User: The target is the thiol reductase thioredoxin from Sneathia.

Target sequence: MTNYEEYLKFGSDSDKEKQVQMLKEINISSKYTDIIKSISSEKNLLIFAEPFCPDCRILVAIVERIRALNPNGINVEYLSREKNFGKLNMLSSDNRIPCVFRVDGIKIKKILEEYPSELEVTDEVKKEYREGKYTDLIIKVLLNALKSE

Starting nanobody, numbered sequentially: QVQLVESGGGSVQAGGSLRLSCAASGNTLSAYLMGWFRQAPGKEREGVAALNGLLSSTYYADSVKGRFTVSLDNAKNTVYLQMNSLKPEDTALYYCAAGKLYDGSGSNPFDGFNYWGQGTQVTVSA

Backbone model:
Amino acid sequence: MTNYEEYLKFGSDSDKEKQVQMLKEINISSKYTDIIKSISSEKNLLIFAEPFCPDCRILVAIVERIRALNPNGINVEYLSREKNFGKLNMLSSDNRIPCVFRVDGIKIKKILEEYPSELEVTDEVKKEYREGKYTDLIIKVLLNALKSE
Amino acid sequence: QVQLVESGGGSVQAGGSLRLSCAASGNTLSAYLMGWFRQAPGKEREGVAALNGLLSSTYYADSVKGRFTVSLDNAKNTVYLQMNSLKPEDTALYYCAAGKLYDGSGSNPFDGFNYWGQGTQVTVSA
């Protein structure tokens, strides 16, 4: 299983430093803490991401903060696009990263491709996204997927 | 579109074994969830075993767990159902089925199959 520590090795040392800094900087509202801790059954996420990608760095920072609050209930596996293109091509619409899937035994549910579907993506929205301004929206998308049956 | 053809059905005494095959054409099996279903006379069709070839994961109905094994041969584009320790209650028409790789988390593992074979009869005598 490829965890966050292995994910950091997918990119350069510079990419790793940017990812680690984003994890420190991302601001997660305390209002989600009880909800995250309440996830009672084991939930598995499969995430295609690479540290060179600024959109991936935001998503991964949020995911790792959520996982840290419920490490027994939330498992995450990271796959690089470079080494897993065949899987990404079969599961995604356009091979863009990040992609988040929930895995439940033999079943796979697509949670997120690149950006939350609620966003009308413009250059300004992308800039704000990479600054962490859509963190609450991303958390809500992830929690909706993690709490559903 | 994928097309599925089952084979390997027949008659066997209780305690015996059979192996069912499902050959696929029109697409590769790694692009699908694969499943085996069965229908006994007067009963609703039920899921028996399922396989996600991309994840190499399997699921079994409680009634067959430990006795049946589903497997995939990518080179032959064929899924198998090995049935051991057969019981009269296993008598049914067995279907191979395929569905999309994605589905909702927590849903019934036997939902979402859209492509079906014609079926092969398995009869287990006491």
């Amino acid at each position: 299983m490829t965890n966050y520590e292995e994910y950091l090795k997918f990119g350069s040392d510079s990419d790793k430093e940017k990812q680690v800094q984003m994890l420190k900087e991302i601001n997660i509202s305390s209002k989600y803490t009880d909800i995250i801790k309440s996830i009672s059954s084991e939930k598995n996420l499969l995430i295609f991401a690479e540290p060179f990608c600024p959109d991936c760095r935001i998503l991964v920072a949020i995911v790792e903060r959520i996982r840290a609050l419920n490490p027994n209930g939330i498992n995450v596996e990271y796959l690089s696009r470079e080494k897993n293109f065949g899987k990404l091509n079969m599961l995604s619409s356009d091979n863009r990263i990040p992609c988040v899937f929930r895995v439940d035994g033999i079943k796979i549910k697509k949670i997120l491709e690149e950006y939350p579907s609620e966003l009308e993506v413009t250059d300004e929205v992308k800039k704000e996204y990479r600054e962490g301004k859509y963190t609450d929206l991303i958390i809500k998308v992830l929690l909706n997927a993690l709490k559903s049956e | 579109q994928v097309q599925l053809v089952e084979s390997g059905g027949g008659s066997v005494q209780a305690g015996g074994s059979l192996r069912l095959s499902c050959a696929a054409s029109g697409n590769t099996l790694s692009a699908y969830l694969m499943g085996w279903f069965r229908q006994a006379p007067g009963k609703e069709r039920e899921g028996v075993a399922a396989l996600n070839g991309l994840l190499s994961s399997t699921y079994y109905a409680d009634s067959v767990k430990g006795r049946f094994t589903v497997s995939l041969d990518n080179a032959k584009n064929t899924v198998y159902l090995q049935m051991n320790s057969l019981k009269p209650e296993d008598t049914a028409l067995y279907y191979c089925a395929a569905g999309k790789l994605y589905d909702g988390s927590g849903s019934n593992p036997f939902d979402g199959f859209n492509y079906w074979g014609q079926g092969t009869q398995v009869t287990v005598s006491a």

No experimental data stand behind these structures or outcomes; all are predictions.

What happens if the nanobody's Ala31 goes to Ser, Ala50 to Ser and Asp111 to Glu?

Expert: The alanines graze the target's Met90 and Ile106 respectively, and Asp111's backbone hydrogen-bonds to its Lys107. The combination is expected to hurt. No reliable pose emerges, so the cause is unclear, and the starting design stays.

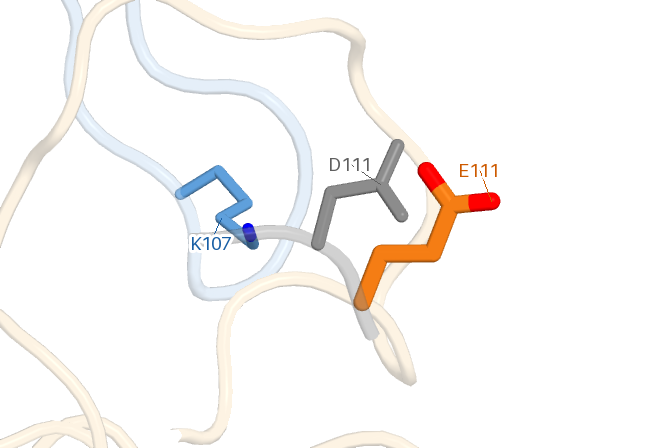
Asp111 to Glu beside Lys107, with the old side chain gray, the new one orange and target residues blue. Dashes in these pictures mark polar contacts in a single prediction; the text counts only contacts that most of the models share.

User: What about Leu101 to Lys alone?

Expert: This CDR3 leucine lightly touches the target's Met90 and Ile108. Replacing it is expected to hurt. Lysine makes no lasting contact, and Asp111 loses its backbone bond to the target's Lys107. A charge probably suits these nonpolar neighbors poorly.

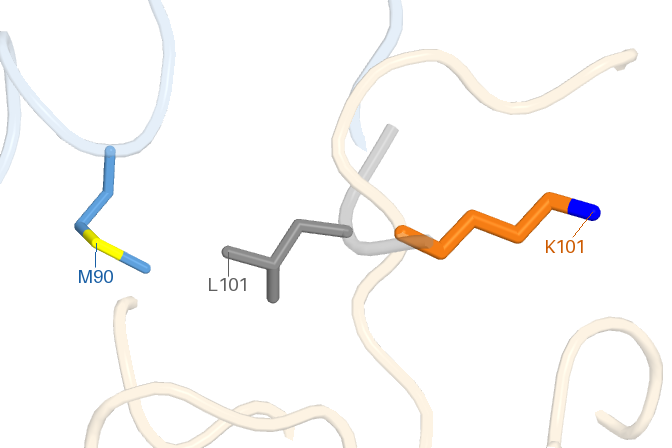
Leu101 to Lys near the target's Met90.

User: And Ala31 to Gly, Asn52 to Ser and Ser107 to Gly?

Expert: Ala31 and Ser107 just reach the target's Met90 and Glu149 respectively, while Asn52 packs against its Ile106 and hydrogen-bonds to that backbone. Together these are expected to hurt. Ser52 keeps the packing without the bond, perhaps being too short, and Gly107 loses contact. The three effects cannot be separated.

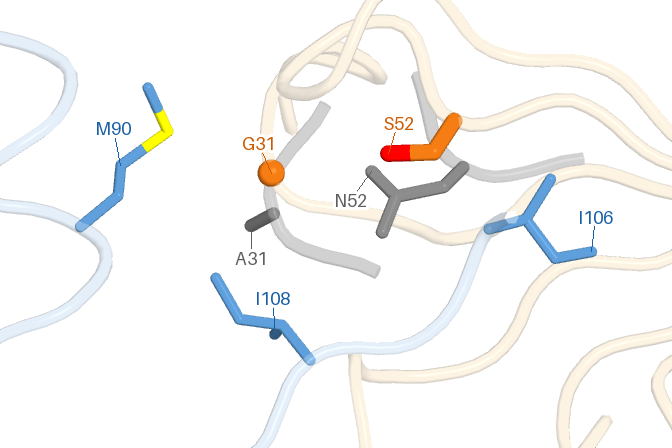
Asn52 to Ser and Ala31 to Gly, with the target's Met90, Ile106 and Ile108.

User: How do Ser30 to Leu, Leu54 to Glu and Ser105 to Tyr fare?

Expert: Ser30 brushes the target's Met90, Leu54 rests on its helical Lys87 and Leu91, and Ser105 has no consistent partner. This design is expected to hurt badly. Its pose is uncertain, though a carboxylate beside the target's nonpolar Leu91 could be one cost.

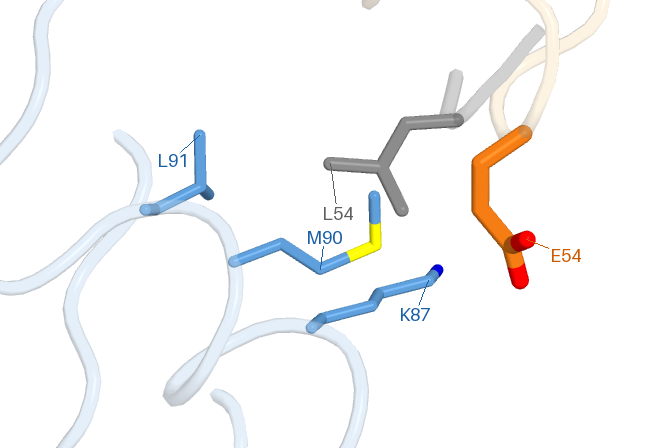
Leu54 to Glu, overlaid on the earlier pose, with the target's Lys87, Met90 and Leu91.

User: What of Ala50 to Met, Ser57 to Tyr and Tyr59 to Phe?

Expert: All three sit by the target's Ile106: Ala50 and Tyr59 skim it, while Ser57 packs against it and bonds to the target's Gly105 backbone. Expect these to hurt considerably. No dependable pose results; enlarging two residues at once may crowd this target loop.

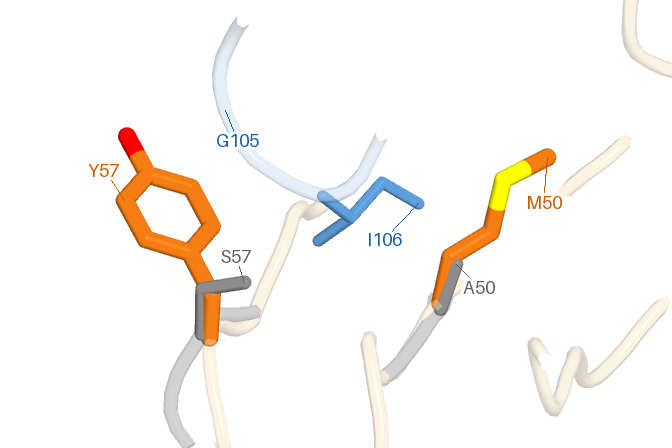
Ser57 to Tyr and Ala50 to Met, overlaid on the earlier pose, with the target's Gly105 and Ile106.

User: Suppose Asn52 goes to Leu and Leu54 to Phe?

Expert: Asn52 bonds to the target's Ile106 backbone, and Leu54 lies against its Lys87 and Leu91. The pair is expected to hurt. Phe54 adds the target's Met90, but Leu52's side chain cannot hydrogen-bond. The nanobody shifts, gaining contacts through Leu101 and Tyr102 while losing some through Leu33, Leu55 and Asp111. That trade may be unfavorable, and the starting design remains the best design so far.

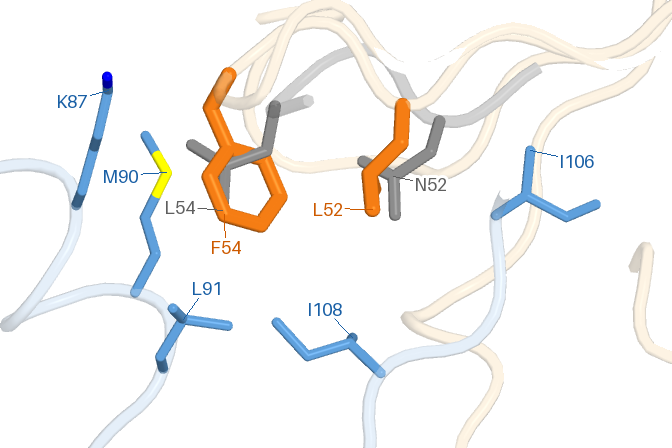
Leu54 to Phe and Asn52 to Leu, with the target's Lys87, Met90, Leu91 and Ile106.

User: What about Leu54 to Ala with Ser57 to Arg?

Expert: Leu54 covers the target's Lys87 and Leu91; Ser57 holds its Gly105 backbone and Ile106. These are expected to help, and both carry forward. Ala54 meets the target's Met90 and Leu91, Arg57 keeps serine's contacts while reaching its Val103, and Tyr102 gains a bond to its Leu91 backbone. A smaller residue 54 may let the helix settle closer, but either substitution could be responsible.

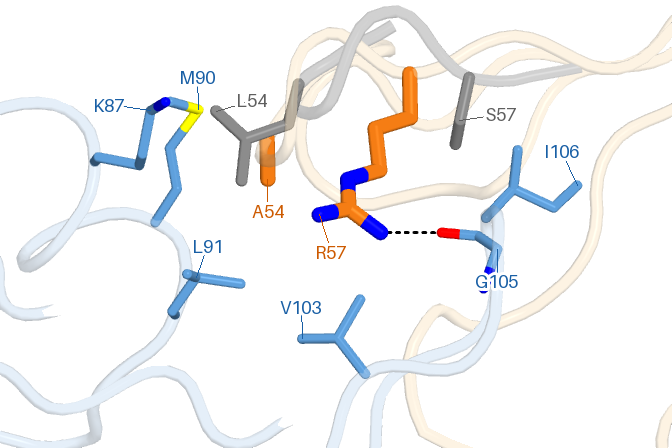
Leu54 to Ala and Ser57 to Arg, with the target's Met90, Leu91, Val103, Gly105 and Ile106.

User: And Gly106 to Phe on top of that?

Expert: This CDR3 glycine only grazes the target's Lys107. The substitution is expected to help, giving a new best design so far. The ring lies against the target's Arg102, Val103, Asp104, Lys107, Ile108, Lys109 and Glu149. Nearby, Gly104 and Ser105 gain backbone bonds to the target's Lys109 and Lys107 respectively, though Arg57 and Pro109 each lose a contact. Phenylalanine probably fills unused space along the nonpolar stems of the charged side chains.

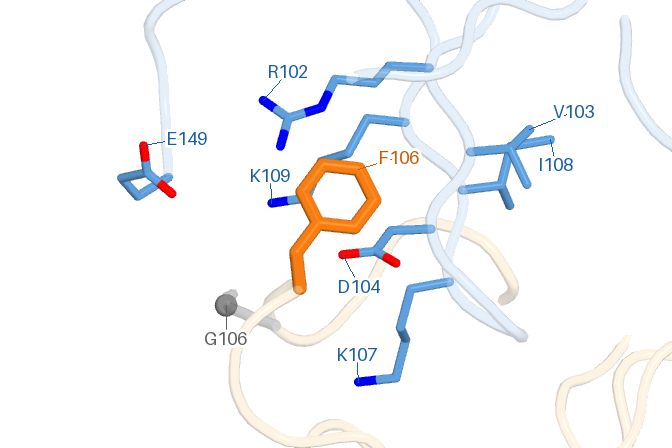
Gly106 to Phe, with the old binder overlaid on the new pose, among the target's Arg102, Asp104, Lys107 and Lys109.

User: What does Ala50 to Pro do?

Expert: Ala50 has only marginal contact with the target's Ile106. Proline here is expected to hurt severely, and leaves no trustworthy pose. Lacking a backbone NH, it may disturb the strand leading into CDR2.

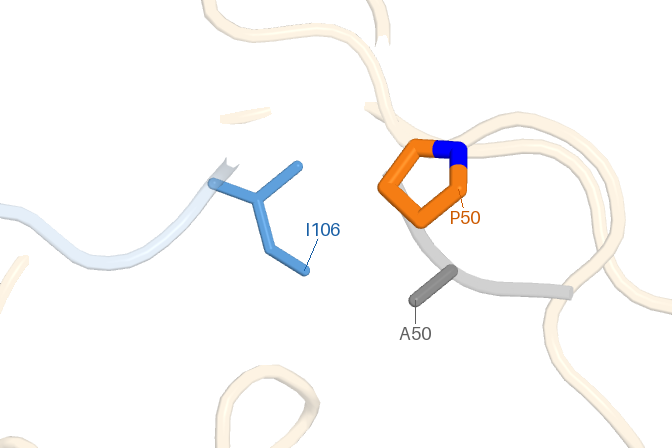
Ala50 to Pro near the target's Ile106.

User: How about Ala54 to Met, Ser105 to Gln and Phe106 to Lys?

Expert: Ala54 sits on the target's Met90 and Leu91, Ser105's backbone bonds to its Lys107, and Phe106 spans the patch around its Arg102 and Lys109. The set is expected to hurt greatly. With no convincing pose, I can only suspect that lysine fits poorly among those positive charges.

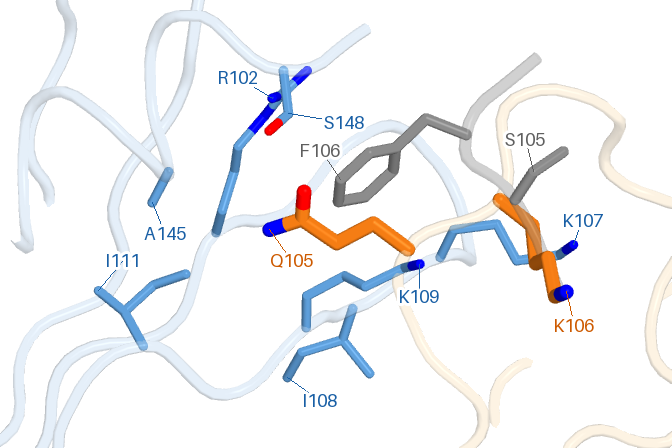
Phe106 to Lys and Ser105 to Gln, overlaid on the earlier pose, with the target's Arg102, Lys107 and Lys109.

User: And Leu55 to Met by itself?

Expert: Leu55, in CDR2, nestles against the target's Val103 and Ile108. This substitution is expected to hurt a great deal. Methionine touches the same two residues, so the contacts do not explain it. Leucine's branched, less flexible shape may fit better.

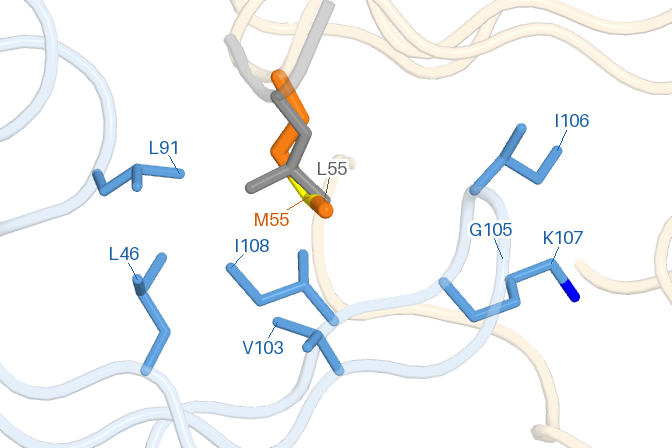
Leu55 to Met, with the target's Leu46, Leu91, Val103 and Ile108.

User: What follows from Ser30 to Thr, Leu55 to Ile and Phe106 to Leu?

Expert: Ser30 now rests on the target's Met90, Leu55 on its Val103 and Ile108, and Phe106 on the patch around its Arg102. Jointly they are expected to hurt heavily, and the pose is unresolved. Positions 55 and 106 stay hydrophobic, so shape may matter, but no single cause is isolated.

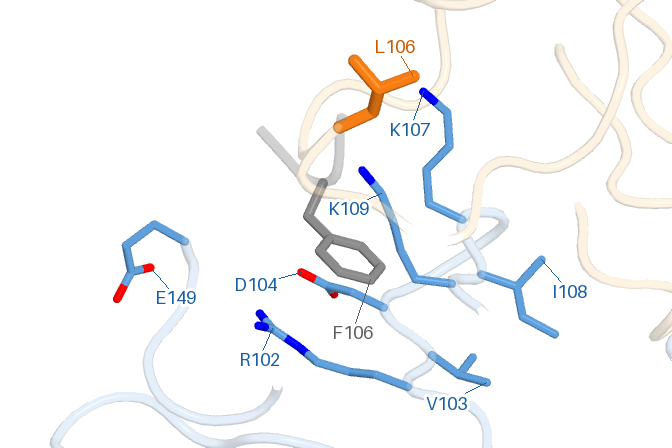
Phe106 to Leu, overlaid on the earlier pose, with the target's Arg102, Asp104, Lys107 and Lys109.

User: What about Arg57 to Asn and Tyr102 to Glu?

Expert: Arg57 engages the target's Gly105 and Ile106. Tyr102 bonds to the target's Leu91 backbone and packs against its Phe101, Ile108, Lys109 and Lys110. The prediction is that these hurt. Asn57 preserves arginine's contacts, but Glu102 touches only the target's Lys110, bonding to its backbone. Losing the ring's broad packing is the likelier cost.

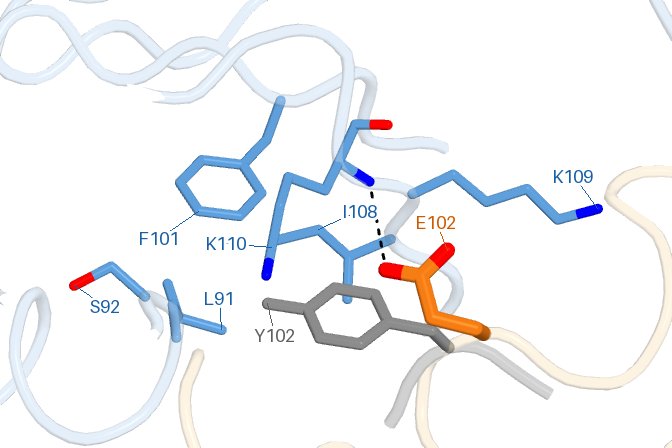
Tyr102 to Glu, with the target's Leu91, Phe101, Ile108, Lys109 and Lys110.

User: And Leu33 to Ile, Leu101 to Ile and Tyr102 to Phe?

Expert: Leu33 leans on the target's Ile106 and Lys107, Leu101 skims its Met90, Leu91 and Ile108, and Tyr102 bonds to its Leu91 backbone while packing around its Phe101. This trio is expected to help and becomes the best design so far. The isoleucines largely keep the old contacts. Phe102 retains the ring's packing, adds packing on the target's Leu91 and makes a backbone bond to its Lys109, while Phe106 loses the target's Ile108 and Glu149. The hydroxyl seems dispensable, though the credit cannot be divided.

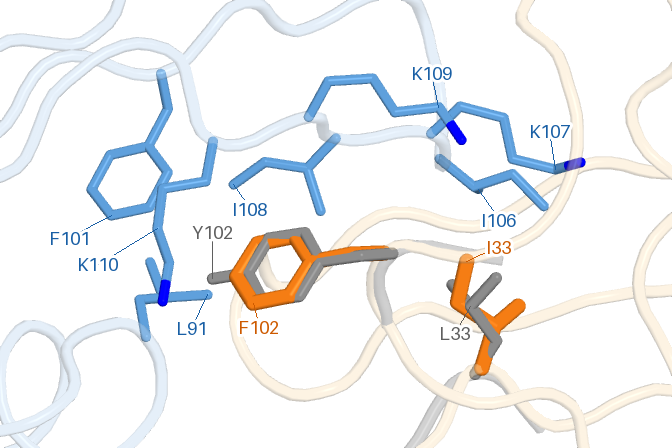
Tyr102 to Phe and Leu33 to Ile, with the target's Leu91, Phe101, Ile106, Lys107 and Lys109.

User: What does Phe106 to Lys do alone?

Expert: The ring covers the target's Arg102, Val103, Asp104, Lys107 and Lys109. Exchanging it is expected to hurt sharply. Lysine packs only against the target's Arg102 and Asp104, and brings its charge close to that arginine and Lys109. The nanobody's Phe102 and Ser105 also lose their backbone bonds. Repulsion and lost packing probably both contribute.

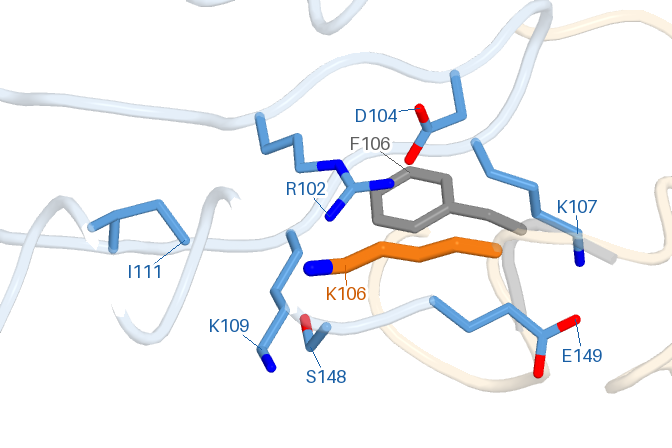
Phe106 to Lys, with the target's Arg102, Asp104, Lys107 and Lys109.

User: Which design is best overall, and what does this target want?

Expert: The best carries Leu33 to Ile, Leu54 to Ala, Ser57 to Arg, Leu101 to Ile, Tyr102 to Phe and Gly106 to Phe. It is predicted to bind far better than the start, with a confidently modelled interface.

Final sequence: QVQLVESGGGSVQAGGSLRLSCAASGNTLSAYIMGWFRQAPGKEREGVAALNGALSRTYYADSVKGRFTVSLDNAKNTVYLQMNSLKPEDTALYYCAAGKIFDGSFSNPFDGFNYWGQGTQVTVSA

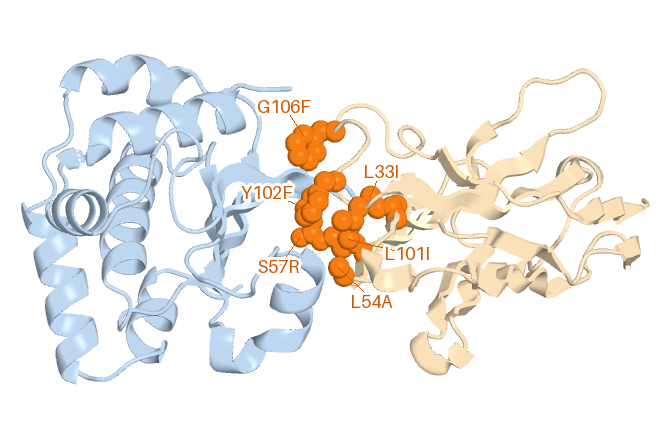
The final complex, with the target pale blue, the nanobody pale orange and substituted side chains as orange spheres.

The predictions favor gripping the target's stretch from Phe101 to Lys110 and its helical Met90 and Leu91. In CDR3, they favor aromatic rings at 102 and 106, a nonpolar residue at 101, backbone bonds to the target's Lys107 and Lys109, and Asp111 in a salt bridge with that Lys107. In CDR2, they favor Leu55 against the target's Val103 and Ile108, and Asn52 and Arg57 bonding to its loop backbone, whose Ile106 also meets the nanobody's Ile33, Tyr59 and Pro109. A small residue at 54 looks suitable, though it is never tested alone. They disfavor lysine at 101 or 106, proline at 50, methionine at 55 and, less certainly, glutamate at 102.